Reshaping a minibinder against a MaoC family dehydratase

The target was a MaoC family dehydratase from the Terrabacteria group, possibly a single domain of the protein.

Target sequence: MGFELPGVKKQMVIQLMGSSAWGRTNPIHWDYETSVASGLPAPIATGQMSTAYLGEMLVQSFGEAVFKGSKMQCKYISPIFAGDTVTAKGVVRETTPVGGHIRFKVEMWVENQDGKLVTVGSAEITV

Starting binder, 76 residues: MSELLKLYDKALEKAFDEFFKFLEENPEEFGGDIKSFSKTFNYPGGKPIRARMILNKNFEMTIIFEEVYPSKELLQ

Predicted structure:
Amino acid sequence: MGFELPGVKKQMVIQLMGSSAWGRTNPIHWDYETSVASGLPAPIATGQMSTAYLGEMLVQSFGEAVFKGSKMQCKYISPIFAGDTVTAKGVVRETTPVGGHIRFKVEMWVENQDGKLVTVGSAEITV
Amino acid sequence: MSELLKLYDKALEKAFDEFFKFLEENPEEFGGDIKSFSKTFNYPGGKPIRARMILNKNFEMTIIFEEVYPSKELLQ
């Protein structure tokens, strides 16, 4: 089935969402009703965190190679809410020699506690 | 090695935070055809890294990391 990467699991607590790198003094960016009422996509704020978790998963397996030459692609397909538990997962689907390096192609995604996909994507990392 | 991975995670988190902060502060950029953000940052033990982040109106994100080599003008 392909080589499975160690996953990354996060508990989405509203206090962390408001106090971390995602937090701002303006609640419009963290309050779902306020964000939607103002025309901002509330899902984009939650999608932002899922992308970071996918990146963390890649760094845990590939280290600095993520920074030296990589491409991540993902699509935000469902919002993430406070109280959710999300898990970033990935599988190495291909390895290709490229000169003295190896290019890994990774299928990756984020699931919530109900097994629902909230973000889907892929990555290429050359080690 | 755990400490080095934490530093990489922090560098990656910072790059994403700056990109999404840019989108929050510039809402007209979100939902357009293709929007891009490019920033150079340093990660521990490495050369400057350019992160290029592109979000389109279909909520598809592309992120490219690549090393940036110093200008030879500054090294001569």

The site joined a largely helical stretch of the target, from Gln48 to Lys68, to a strand running on to Tyr76, with Trp22 on a nearby loop. The binder laid its first helix across the helical surface and paired its third strand with the target's strand. All structures and binding effects here came from calculation rather than experiment.

Each mutant carried edits to the binder and was compared with the current lead, initially the starting design.

Mutant 1. Two edits fell in the first helix: Leu12 to Ser and Glu24 to Thr. Leu12 had rested against target Gly55 and Phe67, while Glu24 only grazed target Trp22 and Arg24. Under these edits, interaction with the target was predicted to be disfavoured. No reliable pose emerged, so new contacts could not be read. Losing a hydrophobic side chain at position 12 was one plausible cause.

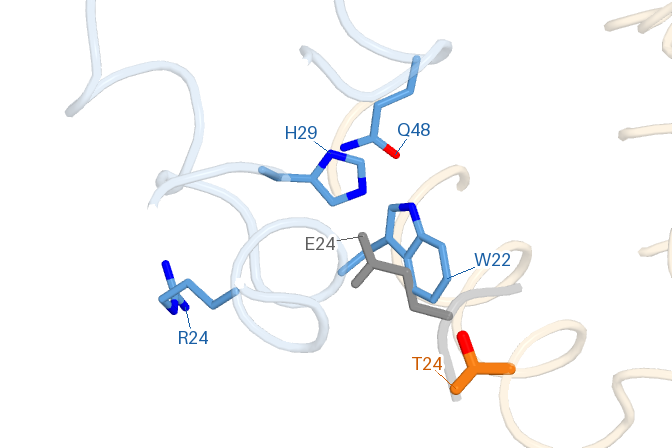
Glu24 to Thr near target Trp22, Arg24, His29 and Gln48, with the old side chain gray, the new one orange and target residues blue. The close-ups each come from a single predicted structure, whose polar contacts are dashed; the text goes by what most predictions agree on, which may be fewer bonds.

Mutant 2. In the third strand, Glu60 went to Asp and Ile63 to Ala. Glu60 had lain against target Lys75, and Ile63 met target Met72 through both packing and a backbone hydrogen bond. Carrying these edits, the modelled complex appeared less stable than with the current lead. Asp60 formed a salt bridge with Lys75, and Ala63 kept the backbone bond but lost the packing. An exposed salt bridge competes with water and may have offered little in return.

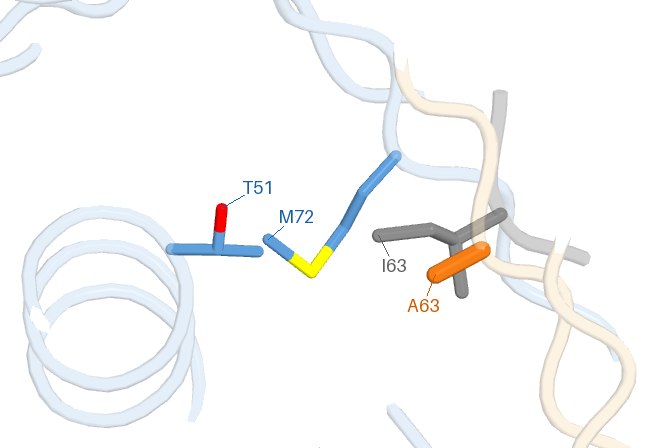
Ile63 to Ala beside target Thr51 and Met72.

Mutant 3. Leu55, which touched target Ile44 from the second strand, went to Glu. Asn58, a loop residue brushing target Lys75, went to Asp. The predicted effect on affinity was detrimental. The complex could not be modelled with confidence, though a charge facing the nonpolar Ile44 was a reasonable suspect.

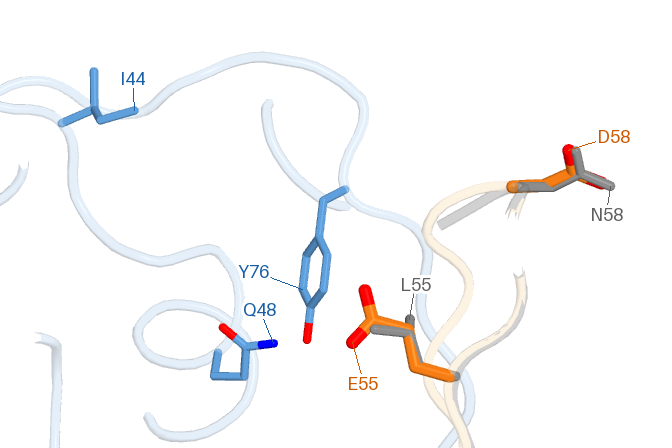
Leu55 to Glu and Asn58 to Asp, with target Ile44, Gln48 and Tyr76.

Mutant 4. Glu24 to Asp and Glu60 to Asp shortened the acids near target Trp22 and Arg24 and against target Lys75, respectively. The result was likely a poorer binder than the current lead, as modelled. Asp24 held no lasting contact, and binder Phe20 left target Gln48. Asp60 again bridged to Lys75, suggesting that this ion pair was not enough to improve the interface.

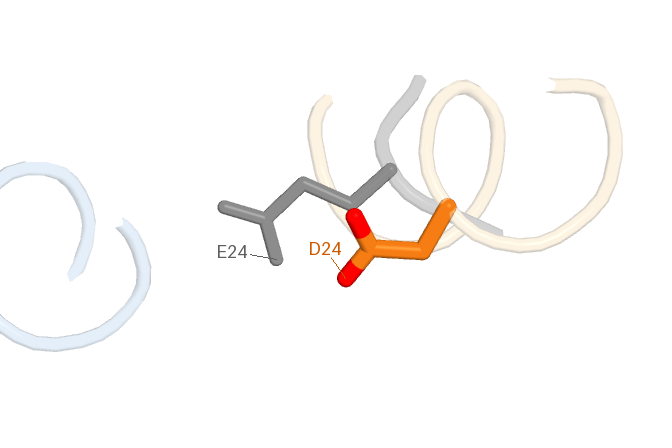
Glu24 to Asp, with the old binder laid onto the new pose and no target residue close enough to draw.

Mutant 5. Glu60 to Arg and Glu67 to Gln replaced third-strand acids lying against target Lys75 and Lys68, respectively. Interaction with the target was computed to be disfavoured, and the binder found no dependable placement. Removing both negative charges and setting a positive one beside Lys75 may have spoiled the electrostatic match.

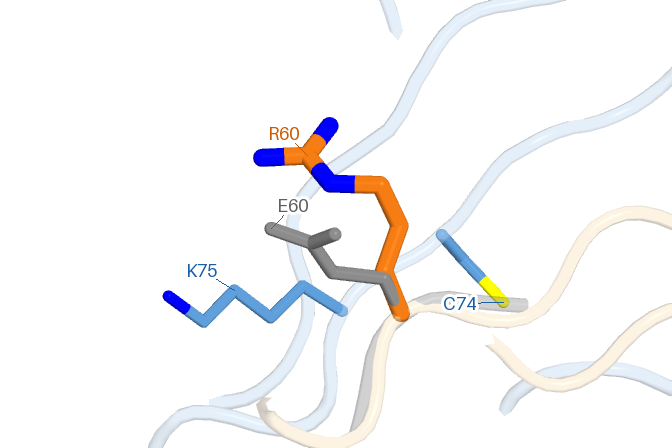
Glu60 to Arg beside target Cys74 and Lys75.

Mutant 6. The edits were Asp9 to Tyr, Leu12 to Ile and Glu60 to Ile. Asp9 had sat near the like charge of target Glu56, Leu12 against target Gly55 and Phe67, and Glu60 against target Lys75. The modelled complex appeared far more stable, and this mutant became the current lead. Tyr9 lay against Glu56 and hydrogen bonded to it, Ile12 only skimmed target Ala52, and Ile60 stayed against Lys75. Binder Tyr8 gained a hydrogen bond to the Ala52 backbone. Relief of charge repulsion probably helped, as might isoleucine's preference for strands, but no edit could be credited alone.

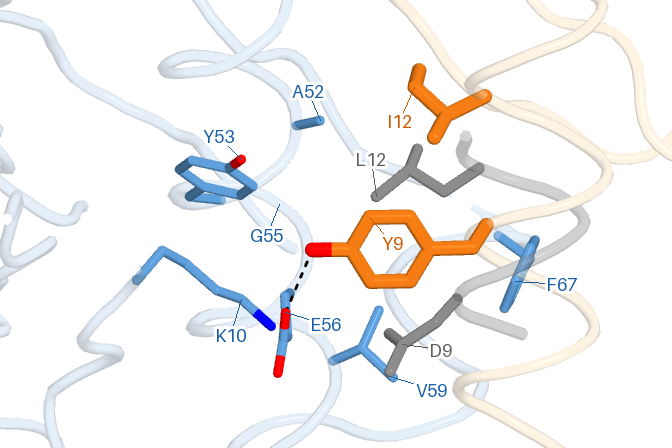
Asp9 to Tyr and Leu12 to Ile, with target Ala52, Gly55, Glu56, Val59 and Phe67.

Mutant 7. Leu5 went to Ile, Phe16 to His and Ile60 to Ala. On the target, Leu5 had touched Glu56 and Val59, Phe16 had covered Gln48 and Thr51, and Ile60 had met Lys75. The expected effect on affinity was strongly detrimental. Ile5 kept its partners, but His16 traded Thr51 for target Trp22, and Ala60 hardly reached Lys75. Binder Glu66 also lost its backbone bond to target Phe67. Reduced hydrophobic cover at positions 16 and 60 may have been responsible.

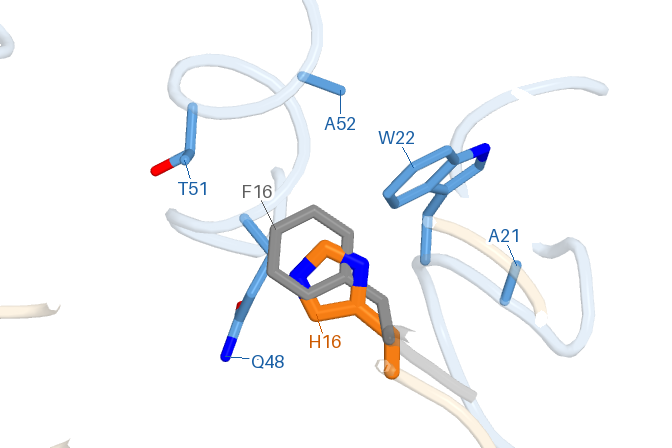
Phe16 to His among target Trp22, Gln48, Thr51 and Ala52.

Mutant 8. Leu5 to Phe and Phe16 to Val altered the same helix contacts, with target Glu56 and Val59 and with target Gln48 and Thr51. Glu67, against target Lys68, went to Gln. This was predicted to be a far poorer binder than the current lead. Gln67 stayed on Lys68, but Phe5 lost Val59, and binder Tyr8 lost its bond to the target's Ala52 backbone. Val16, like histidine before it, touched target Trp22 and gave up Thr51, hinting that this position needed a large nonpolar side chain.

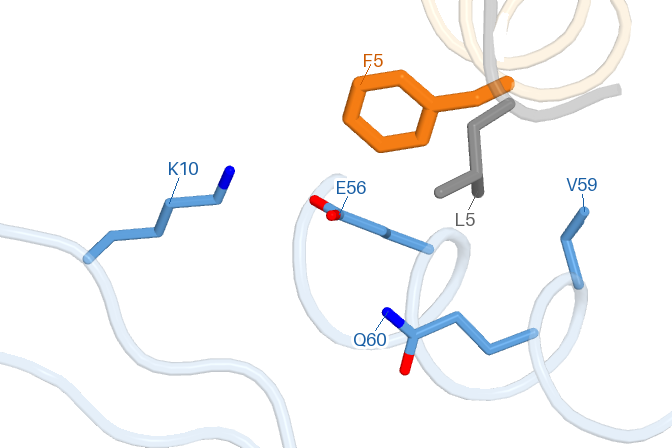
Leu5 to Phe near target Lys10, Glu56, Val59 and Gln60.

Mutant 9. Asp17, touching target Ala21 from the first helix, went to Lys, and Ile64, against target Lys71 in the strand pairing, went to Phe. Under this pair, the interaction was predicted to be disfavoured. Lys17 made only slight contact with Ala21, while Phe64 remained on Lys71. Binder Ile60 replaced Thr62 against target Gln73, so the larger ring may have disturbed side chains along the strand.

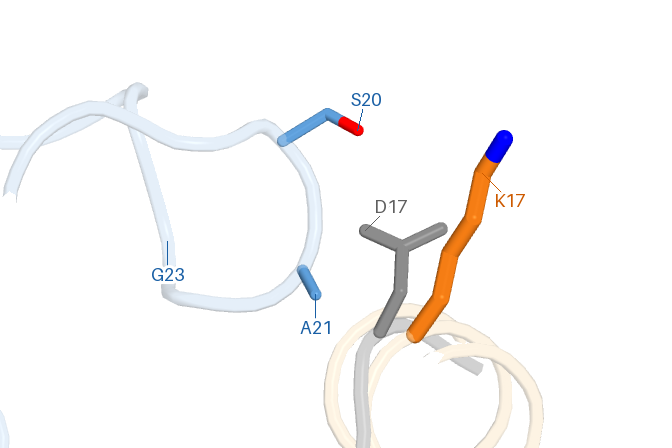
Asp17 to Lys near target Ser20, Ala21 and Gly23.

Mutant 10. The third strand received Phe59 to Pro and Thr62 to Ser. Phe59 had lightly touched target Cys74, Lys75 and Tyr76, while Thr62 lay against target Lys71 and Gln73 and hydrogen bonded to the latter. The computed complex appeared much less stable than with the current lead. Pro59 lost touch with Tyr76, Ser62 kept only the hydrogen bond, and binder Ile60 left Lys75. Proline lacks a backbone NH and serine favours strands less than threonine, so the pairing probably suffered.

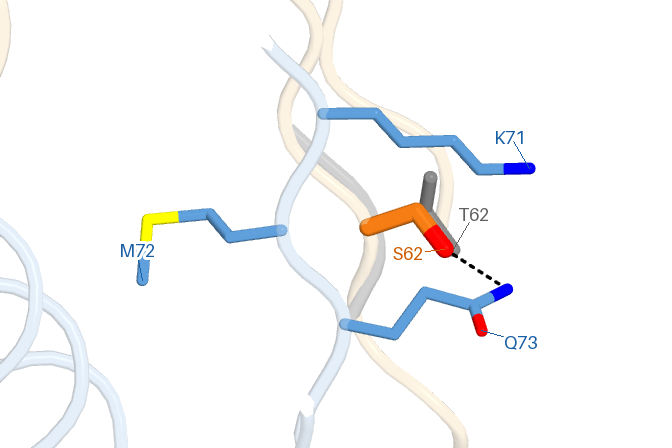
Thr62 to Ser beside target Lys71, Met72 and Gln73.

Mutant 11. Tyr8 to Phe accompanied Ile64 to Phe. Tyr8 had nestled among target Ala52, Gly55, Glu56, Val59 and Phe67, bonding to the Ala52 backbone, and Ile64 had touched target Lys71. The modelled effect on affinity was detrimental. Phe8 lost the hydrogen bond and Glu56 but kept the other neighbours, and Phe64 stayed on Lys71. Either edit could have been responsible, although Phe64 had now featured in two setbacks.

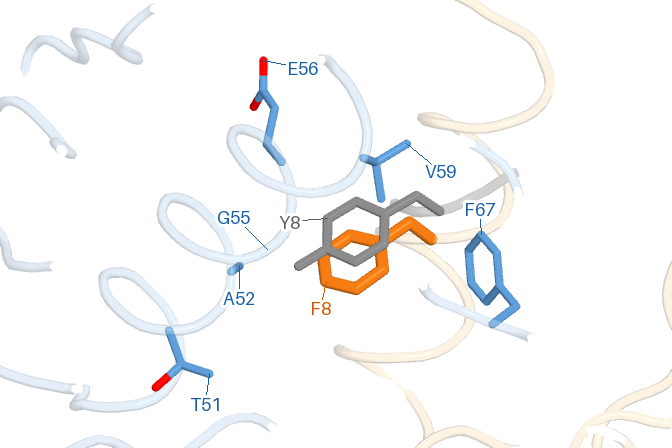
Tyr8 to Phe among target Ala52, Gly55, Glu56, Val59 and Phe67.

Mutant 12. In the first helix, Leu4 went to Phe, Tyr8 to Trp and Asp17 to Glu. Leu4 had touched target Val59, Gly63, Glu64 and Phe67, Tyr8 had filled the patch between target Ala52 and Phe67, and Asp17 had met target Ala21. The mutant was expected to bind more poorly than the current lead. Phe4 lost Val59 and Glu17 had no stable partner, while Trp8 kept tyrosine's contacts and also reached target Met72. Enlarging residues a helical turn apart may have crowded the surface.

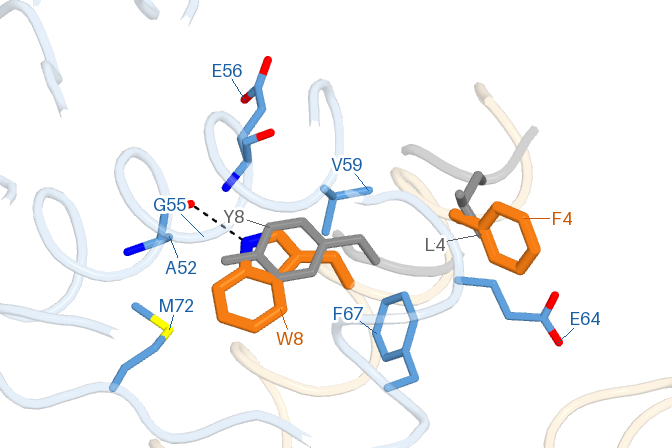
Tyr8 to Trp and Leu4 to Phe, with target Ala52, Val59, Glu64, Phe67 and Met72.

Mutant 13. The edits were Phe20 to Met, Glu24 to Leu and Phe65 to Tyr. Phe20 had leaned on target Trp22 and Gln48, and Glu24 grazed target Thr25. Phe65 touched target Val66 and Phe67 and shared a backbone bond with target Ser70. Interaction was predicted to be strongly disfavoured. Met20 retained only Trp22, and Leu24 made no lasting contact. Tyr65 kept its partners, but neighbouring Glu66 lost its backbone bond to Phe67. A smaller contact at position 20 or a hydroxyl in nonpolar surroundings at 65 could have contributed.

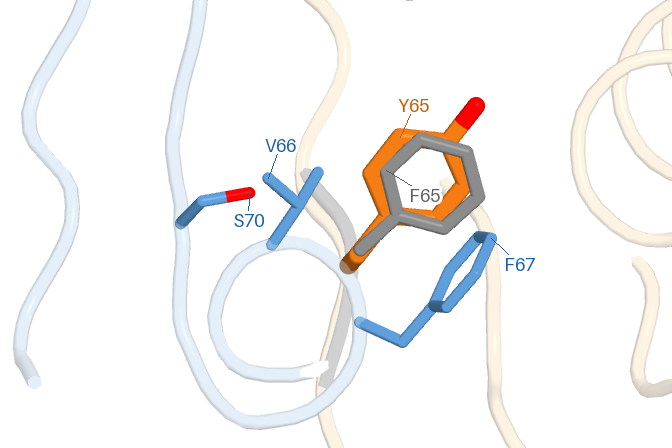
Phe65 to Tyr beside target Val66, Phe67 and Ser70.

Mutant 14. Ala11, a first-helix residue without a steady target partner, went to Tyr, and Asn58, brushing target Lys75, went to Ser. The predicted complex appeared more stable, and this mutant became the current lead. Tyr11 reached target Phe67 as binder Leu7 lost contact with it, while Ser58 still only brushed Lys75. The new aromatic contact was the likelier explanation, though the edits were not separated.

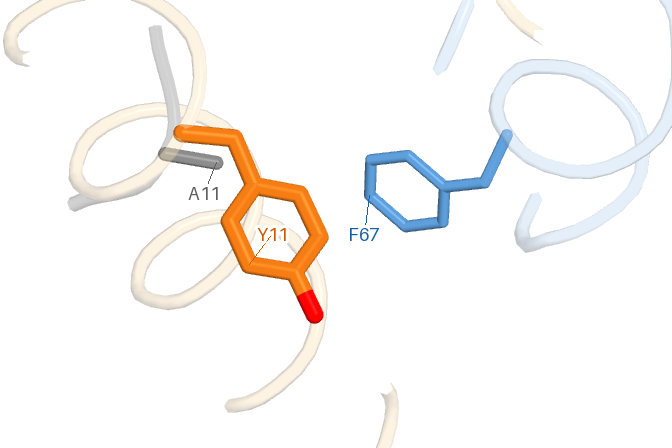
Ala11 to Tyr beside target Phe67.

Mutant 15. Asp17 to Lys and Ile64 to Phe were applied to the new lead, where Asp17 had no consistent contact and Ile64 touched target Lys71. The computed effect on affinity was detrimental. Lys17 now lay along target Ala21, Trp22 and Gly23, and Phe64 stayed on Lys71, but binder Ile60 again replaced Thr62 at target Gln73. The added loop contacts apparently did not offset the cost of this pair.

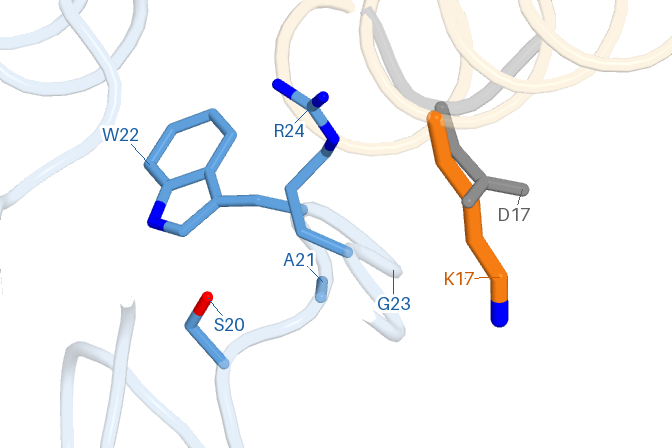
Asp17 to Lys near target Ala21, Trp22, Gly23 and Arg24.

Mutant 16. Tyr8 went to Phe, Tyr43 to Phe and Met61 to Ile. Tyr8 had bonded to the target's Ala52 backbone, and Tyr43, in a loop, had bonded to target Glu64 and touched target Phe67. Met61 had lain against target Tyr76 and paired its backbone with target Cys74. The design was likely a poorer binder than the current lead, by prediction. Both phenylalanines stayed on Phe67 without the hydrogen bonds, Ile61 kept methionine's partners, and binder Leu4 left target Val59. The contacts did not single out a cause.

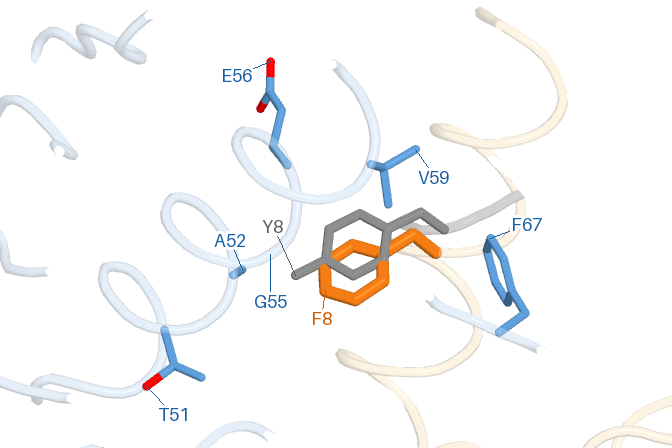
Tyr8 to Phe, with target Thr51, Ala52, Gly55, Val59 and Phe67.

Mutant 17. Tyr8 to Phe and Tyr43 to Phe removed the hydroxyls that bonded to target Ala52 and Glu64, with Met61 left in place. Interaction was predicted to be about unaffected, and the current lead was kept. Phe8 retained most of its packing, and Phe43 touched target Glu64, Phe67 and Lys68, so the rings seemed to matter more than their hydroxyls. Only Met61 to Ile distinguished mutant 16, making it the apparent liability there, perhaps because a branched side chain fitted less well against target Tyr76. The result also shifted suspicion in mutant 11 toward Phe64.

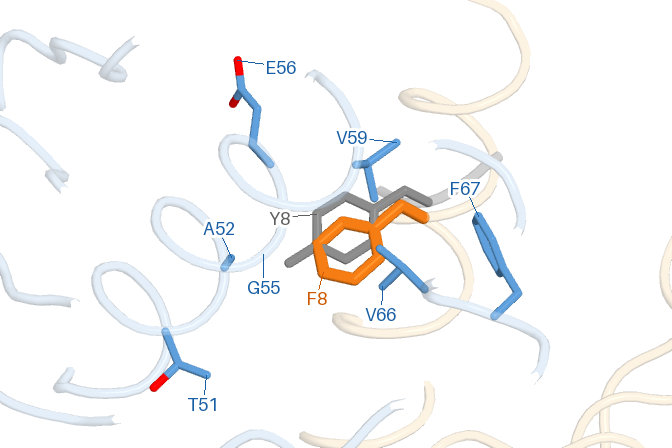
Tyr8 to Phe, with target Ala52, Gly55, Val59, Val66 and Phe67.

The best design overall was mutant 14, carrying Asp9 to Tyr, Ala11 to Tyr, Leu12 to Ile, Asn58 to Ser and Glu60 to Ile. It was predicted to bind far better than the start, with a confidently modelled interface.

Final sequence: MSELLKLYYKYIEKAFDEFFKFLEENPEEFGGDIKSFSKTFNYPGGKPIRARMILNKSFIMTIIFEEVYPSKELLQ

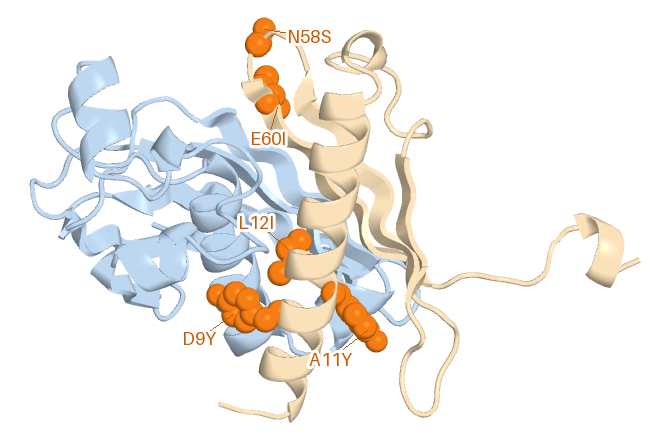
The whole final complex, with the target pale blue, the binder pale orange and side chains that differ from the start as orange spheres.

On the target's helical surface, the predictions favoured hydrophobic cover around Val59 and Phe67. The binder supplied it with leucines at 4 and 5, Tyr or Phe at 8 and 43, Tyr11, Ile49 and Phe65. They also favoured tyrosine over an acid at binder position 9, facing target Glu56, and phenylalanines at 16 and 20 near target Gln48.

Along the target's strand, they favoured unbroken backbone pairing from binder Phe59 to Glu66, with Met61 against target Tyr76 and β-branched residues at 60, 62, 63 and 64. Binder Glu67 remained beside target Lys68. Most edits were tested in groups, so the cautions are provisional, but the predictions argued against proline in this strand, Ile at 61, Phe at 64, charge at 55, smaller side chains at 16, 20, 60 and 63, and extra bulk at 4, 5 and 8.